# Mutating a minibinder against a DUF4352 domain-containing protein

The starting design is a 66-residue minibinder that lays two helices against a DUF4352 domain-containing protein from Lysinibacillus capsici. All structures and binding changes described here are computational predictions, not observations.

Target sequence: MESFEFNKTIVKERVSTKANEGNKFLILNFNVINNGTEADELMKQRDGASLKAVYNDKYDYEVSVTLMDGDLHHENVRPLSTVKGFVAIEMPDKVVEASENISIFMEKEEDKVQINIR

Starting binder: SIADRRAPVEIDGVIFMLRPAQLQDLFTPVIRERRDAEEAGDEKAYKYFNDLKYSIVDAYEEIKRM

The two are predicted to dock like this:
């Protein structure tokens, strides 16, 4: 994960999407590298691959798929290639503005990763 | 419900009334075909898939306004 931010709106070129009233997006920016010999899909919603945010070790927030360039839900990574993109997770303003911890959990096949962002 | 709403996407002169889930499913291959066209230097194919991408976005936004 290269960076993260909170924002009410995501804008790419001339397309924008706004979080629902009372919510903001947690935007996670990644560089995805495929060192393998086959194309790889990072964010398969239907195959059970998962990424989520957990607030205060208790409240789960799942990925929101956007119809925007750079949303990793729509990307695959060719062999020996890199893709830059983002994942968006919608969460209440109350959670964004709070001080309690937020951790990102990523699971793909046998690999599990935890990233503590706050 | 919003999930049952439909909006039009025109593909090769044929109009399809698509739900939000279908628009999301269609978006992925359109983005990949646009990338393939870009890598091949195929300007006509790039424009075709880029225009189709925006048609999908417009349909999705129309559903949200219903």
């Amino acid at each position: 994960m290269e960076s993260f931010e909170f924002n009410k709106t995501i804008v790419k070129e001339r397309v924008s999407t706004k979080a629902n009233e009372g919510n903001k997006f947690l935007i996670l920016n990644f560089n995805v590298i495929n060192n393998g010999t086959e194309a790889d899909e990072l964010m398969k919603q239907r195959d059970g691959a998962s990424l989520k945010a957990v607030y205060n070790d208790k409240y789960d927030y799942e990925v929101s798929v956007t119809l925007m360039d750079g949303d990793l839900h729509h990307e695959n990574v060719r062999p020996l290639s890199t893709v830059k993109g983002f994942v968006a997770i919608e969460m209440p303003d109350k959670v964004v503005e709070a001080s309690e911890n937020i951790s990102i959990f990523m699971e793909k096949e046998e690999d599990k990763v935890q990233i503590n962002i706050r | 419900s919003i999930a049952d709403r439909r909006a039009p996407v025109e593909i090769d002169g044929v109009i399809f009334m698509l739900r939000p889930a279908q628009l999301q499913d269609l978006f992925t291959p359109v983005i990949r075909e646009r990338r393939d066209a870009e890598e091949a230097g195929d300007e006509k194919a790039y424009k075709y898939f880029n225009d189709l991408k925006y048609s999908i976005v417009d349909a999705y936004e129309e559903i949200k306004r219903m």

The binder's first helix runs along target loops, covering Val65, Leu67, Met68 and His74 and forming salt bridges with Glu41, Asp69, Glu75 and Arg78. Its second helix also meets Leu67 and Asp69, and reaches the target's Glu13, Arg14 and strand residue Val15.

## 1. F27Y/T28D/Y54Q

The binder's Phe27 rests on target Leu67, Met68 and His74, Thr28 hydrogen-bonds to His74, and Tyr54 lies against Arg14 and Val15 while bonding to Glu13. What is modeled here is F27Y/T28D/Y54Q, and it appears to impair binding severely. No reliable pose emerges. Added polarity at these packing sites may be costly, but the mutations cannot be judged separately.

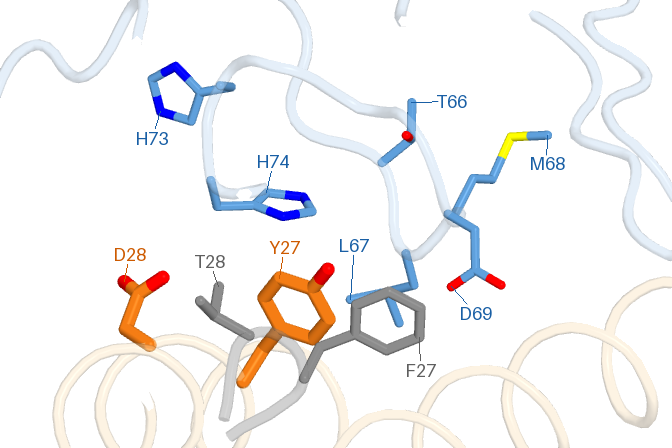
F27Y and T28D near target Leu67, Met68 and His74, with old side chains gray, new ones orange and target residues blue. These views use one predicted model apiece and draw its polar contacts as dashes; the text counts only contacts that most of the models share.

## 2. T28H

On the first helix, Thr28 both touches and hydrogen-bonds to target His74. T28H yields a binder predicted to grip less firmly than the starting design. Its placement is uncertain, but an imidazole may be too bulky to reproduce threonine's close fit.

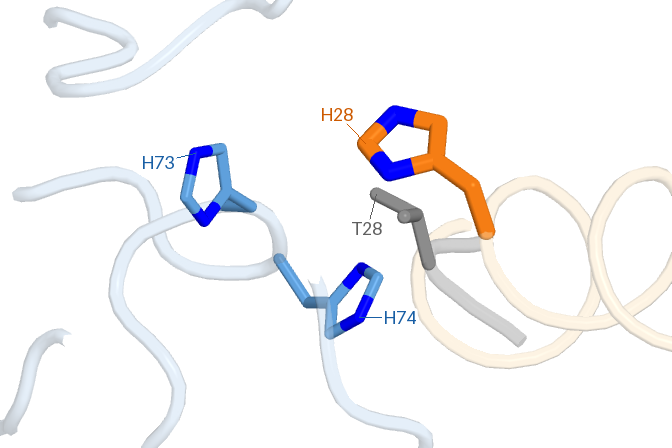
T28H beside target His73 and His74.

## 3. R32T

The binder's Arg32 pairs with target Glu41, bonds to the His74 backbone and leans on Asn76. With R32T in place, the binder is predicted to bind worse, and the model settles on no dependable pose. Threonine presumably lacks the reach and charge for those contacts.

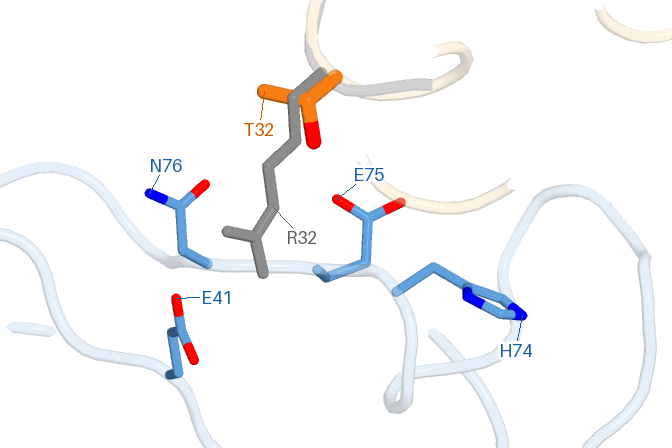
R32T, laid onto the earlier design's pose, near target Glu41, His74 and Asn76.

## 4. V57A

Val57, on the second helix, only grazes target Val15 and Leu67. Modeling V57A suggests that it enhances binding, and this becomes the best design so far. Ala57 packs against Val15, the binder's Glu61 gains a hydrogen bond to Thr17, and its Arg35 loses the salt bridge to Glu75. The smaller side chain may let the helix settle closer to the target strand.

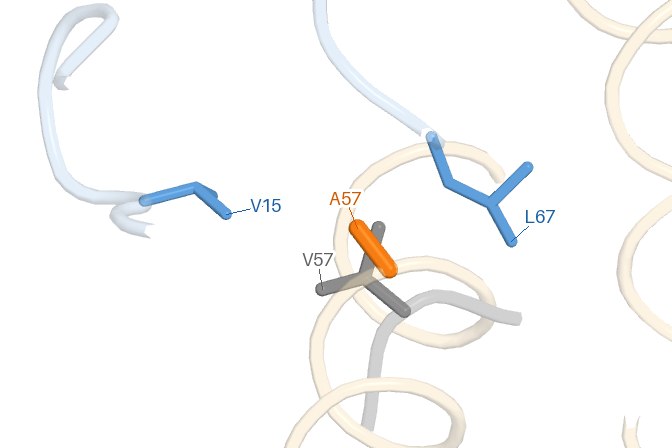
V57A beside target Val15 and Leu67.

## 5. E61K

The binder's Glu61 now lies against target Thr17 and hydrogen-bonds to it. E61K gives a binder expected to grip far less firmly than the best design so far. No trustworthy pose is found. Lysine cannot accept a hydrogen bond, and its charge may be unwelcome along a stretch bearing target Arg14 and Lys18.

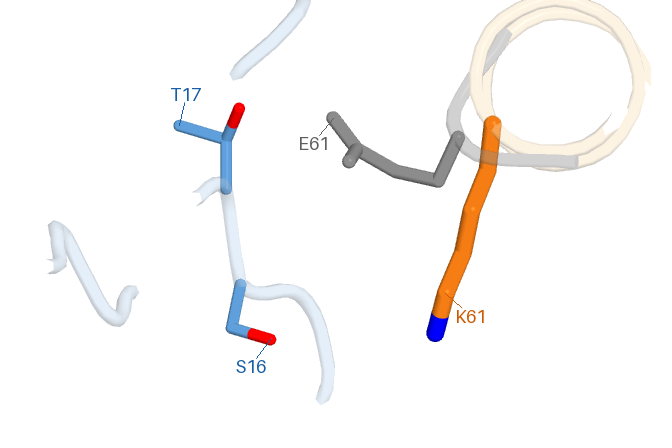
E61K beside target Ser16 and Thr17.

## 6. E61Q

This round exchanges the same Thr17 partner, Glu61, for its neutral amide. With E61Q in place, predicted binding is weaker. Gln61 bonds to the target's Ser16 backbone instead of Thr17, and the binder's Arg35 regains Glu75. Similar size is apparently not enough, which suggests that the carboxylate matters.

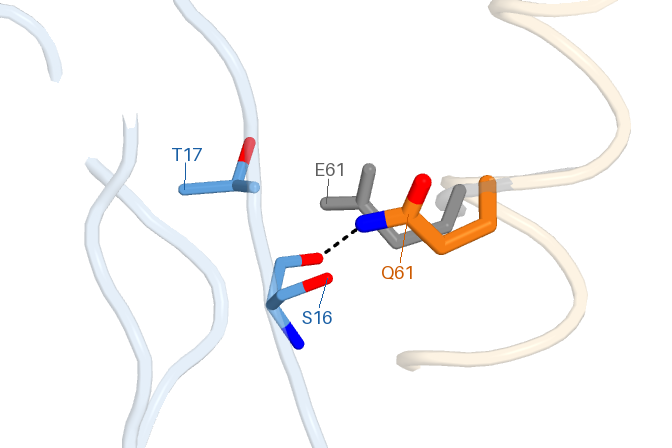
E61Q beside target Ser16 and Thr17.

## 7. Q24W

Gln24, on the first helix, sits against target Val65 and Leu67. The model here carries Q24W, which appears to weaken binding greatly. The binder cannot be placed with confidence. Although these target residues are hydrophobic, there may be too little room for a rigid indole.

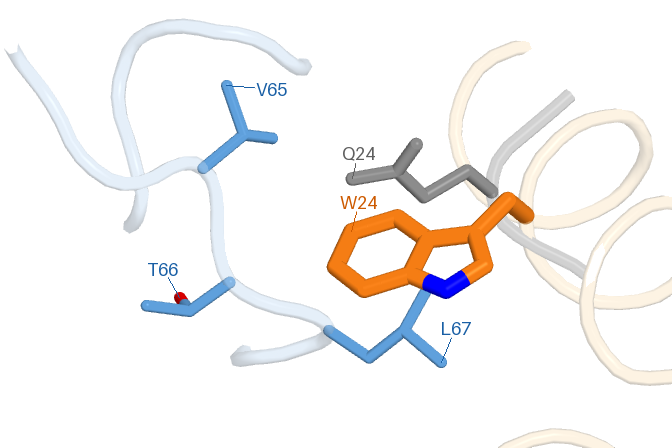
Q24W beside target Val65 and Leu67.

## 8. F27S

The binder's Phe27 spans target Leu67, Met68 and His74. F27S produces a binder predicted to hold on far less firmly, with no well-defined pose. Serine probably leaves this largely nonpolar patch uncovered, and the single mutation points to Phe27 as an anchor.

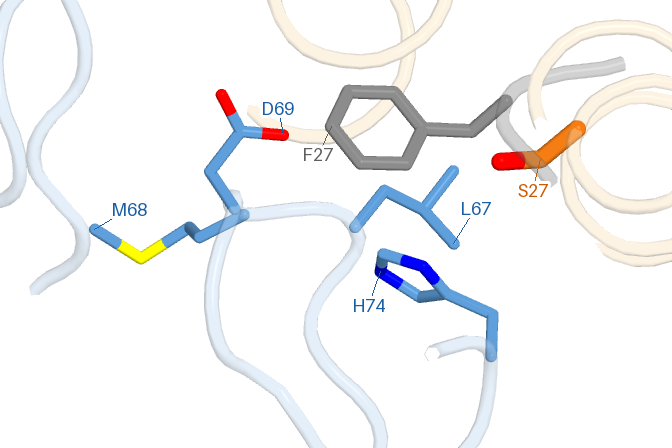
F27S near target Leu67, Met68 and His74.

## 9. R32A/D36E/A57V

The binder's Arg32 pairs with target Glu41 and touches Asn76, close to the like-charged Lys44; Asp36 pairs with Arg78, and Ala57 contacts Val15. With R32A/D36E/A57V in place, the binder is expected to bind much worse, and its pose is unresolved. Shortening Arg32 and restoring Val57 both fit earlier unfavorable results, while the effect of D36E is unknown.

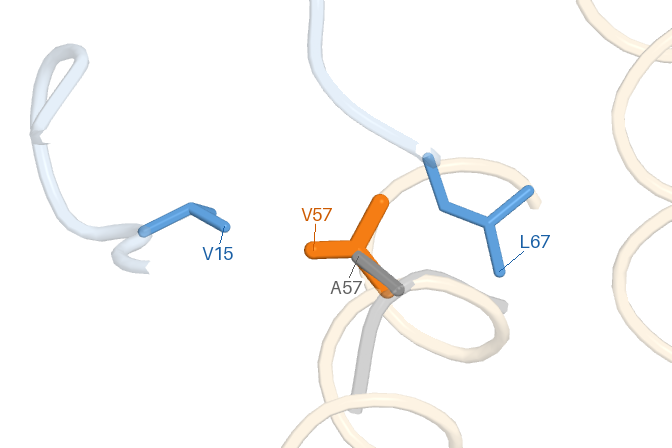
A57V beside target Val15 and Leu67.

## 10. R34Q/E61F/K64G

The binder's Arg34 forms a salt bridge with target Asp69, Glu61 bonds to Thr17, and Lys64 bonds to Thr17 and the Lys18 backbone. As modeled, R34Q/E61F/K64G sharply impairs binding and leaves no credible pose. Polar partners are removed from both helices, and glycine may also loosen the second, so no single cause can be assigned.

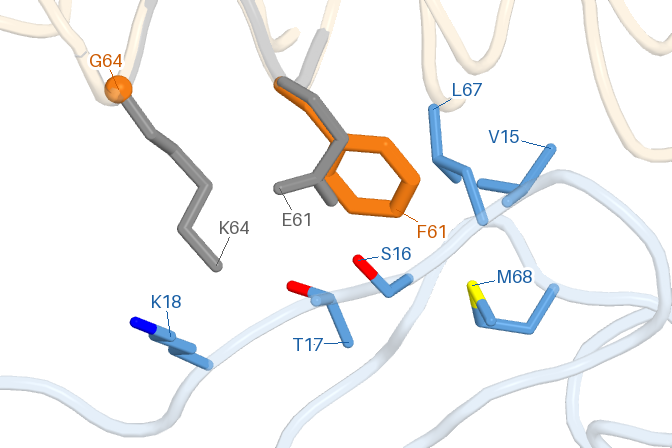
E61F and K64G, laid onto the earlier design's pose, near target Ser16, Thr17 and Lys18.

## 11. E61M

Here Glu61, bonded to target Thr17, gives way to a flexible nonpolar side chain. E61M yields a binder expected to grip less firmly than the best design so far. Met61 turns to Val15, and the binder's Lys64 loses its bonds to Thr17 and Lys18. Hydrophobic packing seems a poor substitute for this polar network, even though Arg35 recovers its bridge to Glu75.

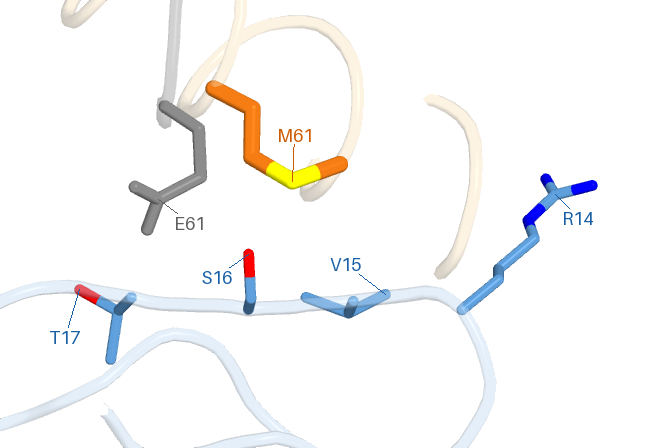
E61M near target Val15, Ser16 and Thr17.

## 12. D36E/K53Y/E61H

The binder's Asp36 and Lys53 form salt bridges with target Arg78 and Asp69, respectively, and Glu61 bonds to Thr17. With D36E/K53Y/E61H in place, computed binding is far poorer and no convincing pose results. Losing Glu61 is a likely contributor, given the single mutations there, but the other changes may add to the cost.

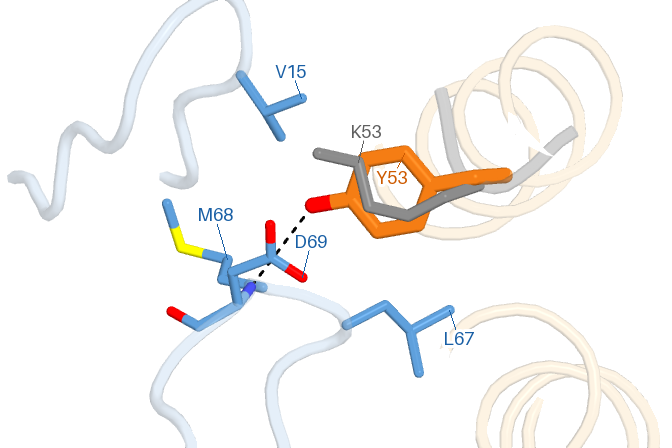
K53Y near target Leu67, Met68 and Asp69.

## 13. K53H/D58M/Y60H

On the second helix, Lys53 pairs with target Asp69, Asp58 just brushes Val15, and Tyr60 rests on Leu67. What is modeled is K53H/D58M/Y60H, and it appears to enhance binding, so all three mutations are carried forward.

Met58 packs against Arg14 and Val15, His60 keeps the Leu67 contact, and His53 only skims Asp69. The binder's Arg35 trades its bonds to Asn76 for a salt bridge to Glu75. Better nonpolar cover of Val15 may outweigh the lost Lys53 salt bridge, although no mutation is tested alone.

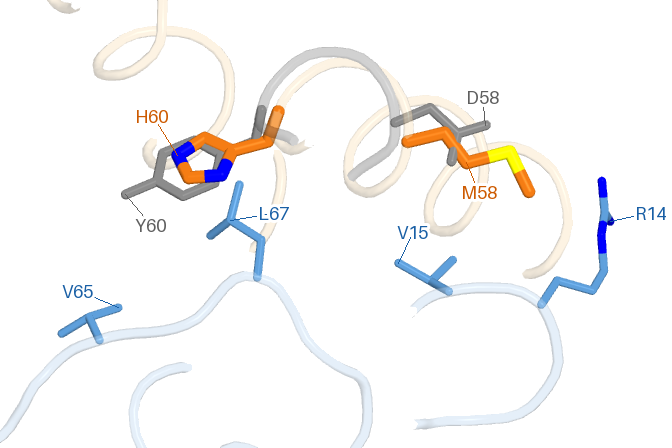
D58M and Y60H near target Arg14, Val15 and Leu67.

## 14. A57I/E61F/K64L

The binder's Ala57 contacts target Val15, Glu61 lies against Ser16 and bonds to Thr17, and Lys64 also bonds to Thr17. A57I/E61F/K64L gives a binder predicted to grip far less firmly than the new best design, without a reliable pose. Crowding at position 57 and the loss of polar partners for Thr17 could both contribute.

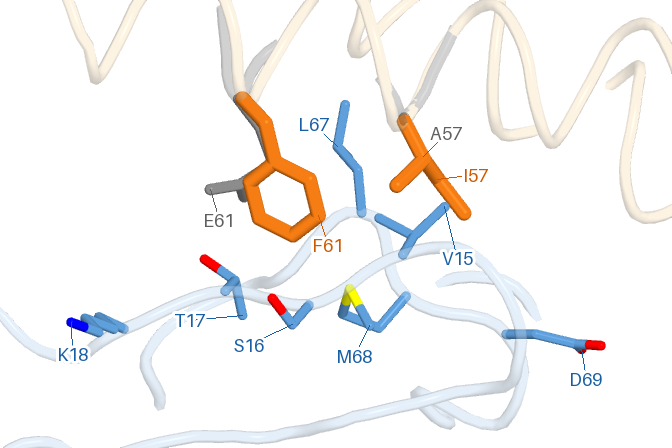
E61F and A57I, laid onto the earlier design's pose, near target Val15, Ser16 and Thr17.

## 15. E61D

This round shortens Glu61, which contacts target Ser16 and Thr17, while keeping its charge. With E61D in place, the binder is predicted to bind less well. Asp61 scarcely reaches Ser16 and makes no bond to Thr17. Together with the other substitutions, this suggests that the position needs both the carboxylate and glutamate's length.

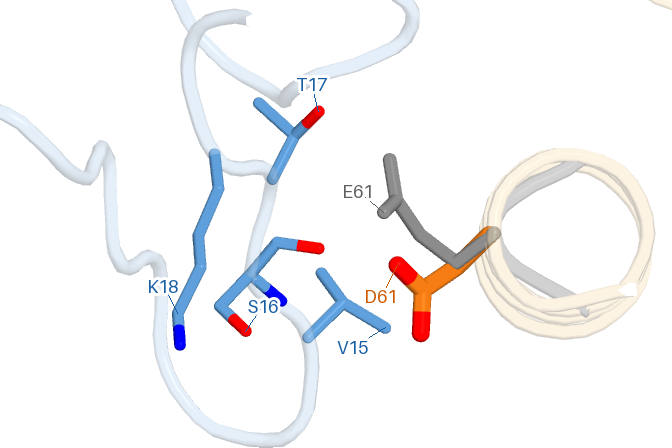
E61D beside target Ser16 and Thr17.

## 16. K64I

Lys64, near the end of the second helix, hydrogen-bonds to target Thr17. In the model, K64I appears to impair binding. Ile64 makes no lasting contact with the target, probably because it is shorter and has no side-chain donor.

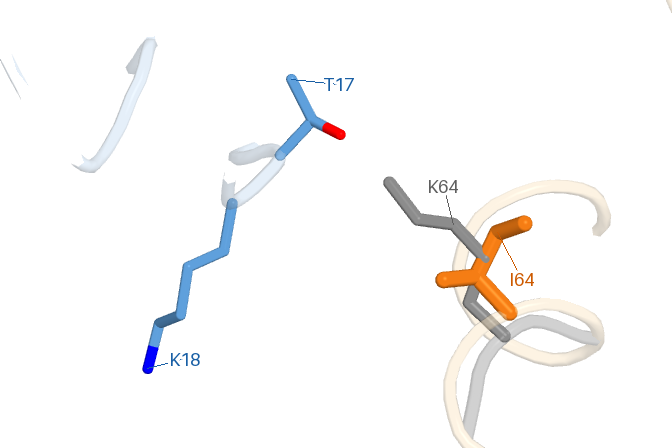
K64I near target Thr17 and Lys18.

## 17. I31N

Ile31, on the first helix, lies against target His74. I31N yields a binder predicted to grip more firmly than the best design so far, and it is kept. Asn31 hydrogen-bonds to the His74 backbone and to Glu75. The binder's Arg35 adds a salt bridge to Asp69 and His53 packs against that residue, while Tyr54 loses its bond to Glu13. An amide likely satisfies polar groups on this loop that isoleucine could only cover.

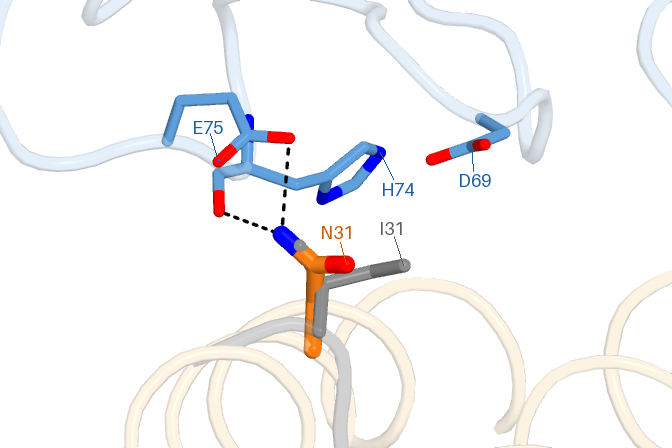
I31N near target Asp69, His74 and Glu75.

## What the predictions favor for this target

The best design overall carries I31N/K53H/V57A/D58M/Y60H. It is predicted to bind far better than the starting design, and its interface is modeled with confidence.

Final binder: SIADRRAPVEIDGVIFMLRPAQLQDLFTPVNRERRDAEEAGDEKAYKYFNDLHYSIAMAHEEIKRM

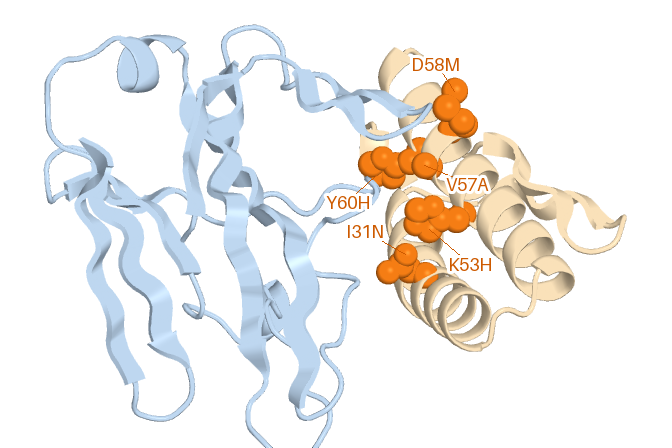
The final complex, with the target pale blue, the binder pale orange and side chains that differ from the start as orange spheres.

On the binder's first helix, the predictions favor Phe27 over the target's Leu67, Met68 and His74, flanked by a slender Gln24 and a compact Thr28. Position 31 suits a short amide that bonds to the His74 backbone and Glu75. Beyond it, charges are complementary: Arg34 and Arg35 meet the target's acidic Asp69 and Glu75, while Asp36 and Glu39 meet Arg78, although none of these is tested alone. Arg32 is preferred to threonine, even though it is not among the final contacts.

On the second helix, the predictions favor a small Ala57 against target Val15, with Tyr54 and Met58 packing alongside. Met58, His53 and His60 are supported only as a group. Target Thr17 calls for long polar partners, namely Glu61 and Lys64.

The changes to avoid, by these predictions, are added bulk at binder positions 24, 28 and 57, loss of the ring at 27, altered charge or length at 61, and nonpolar side chains facing the target's Thr17.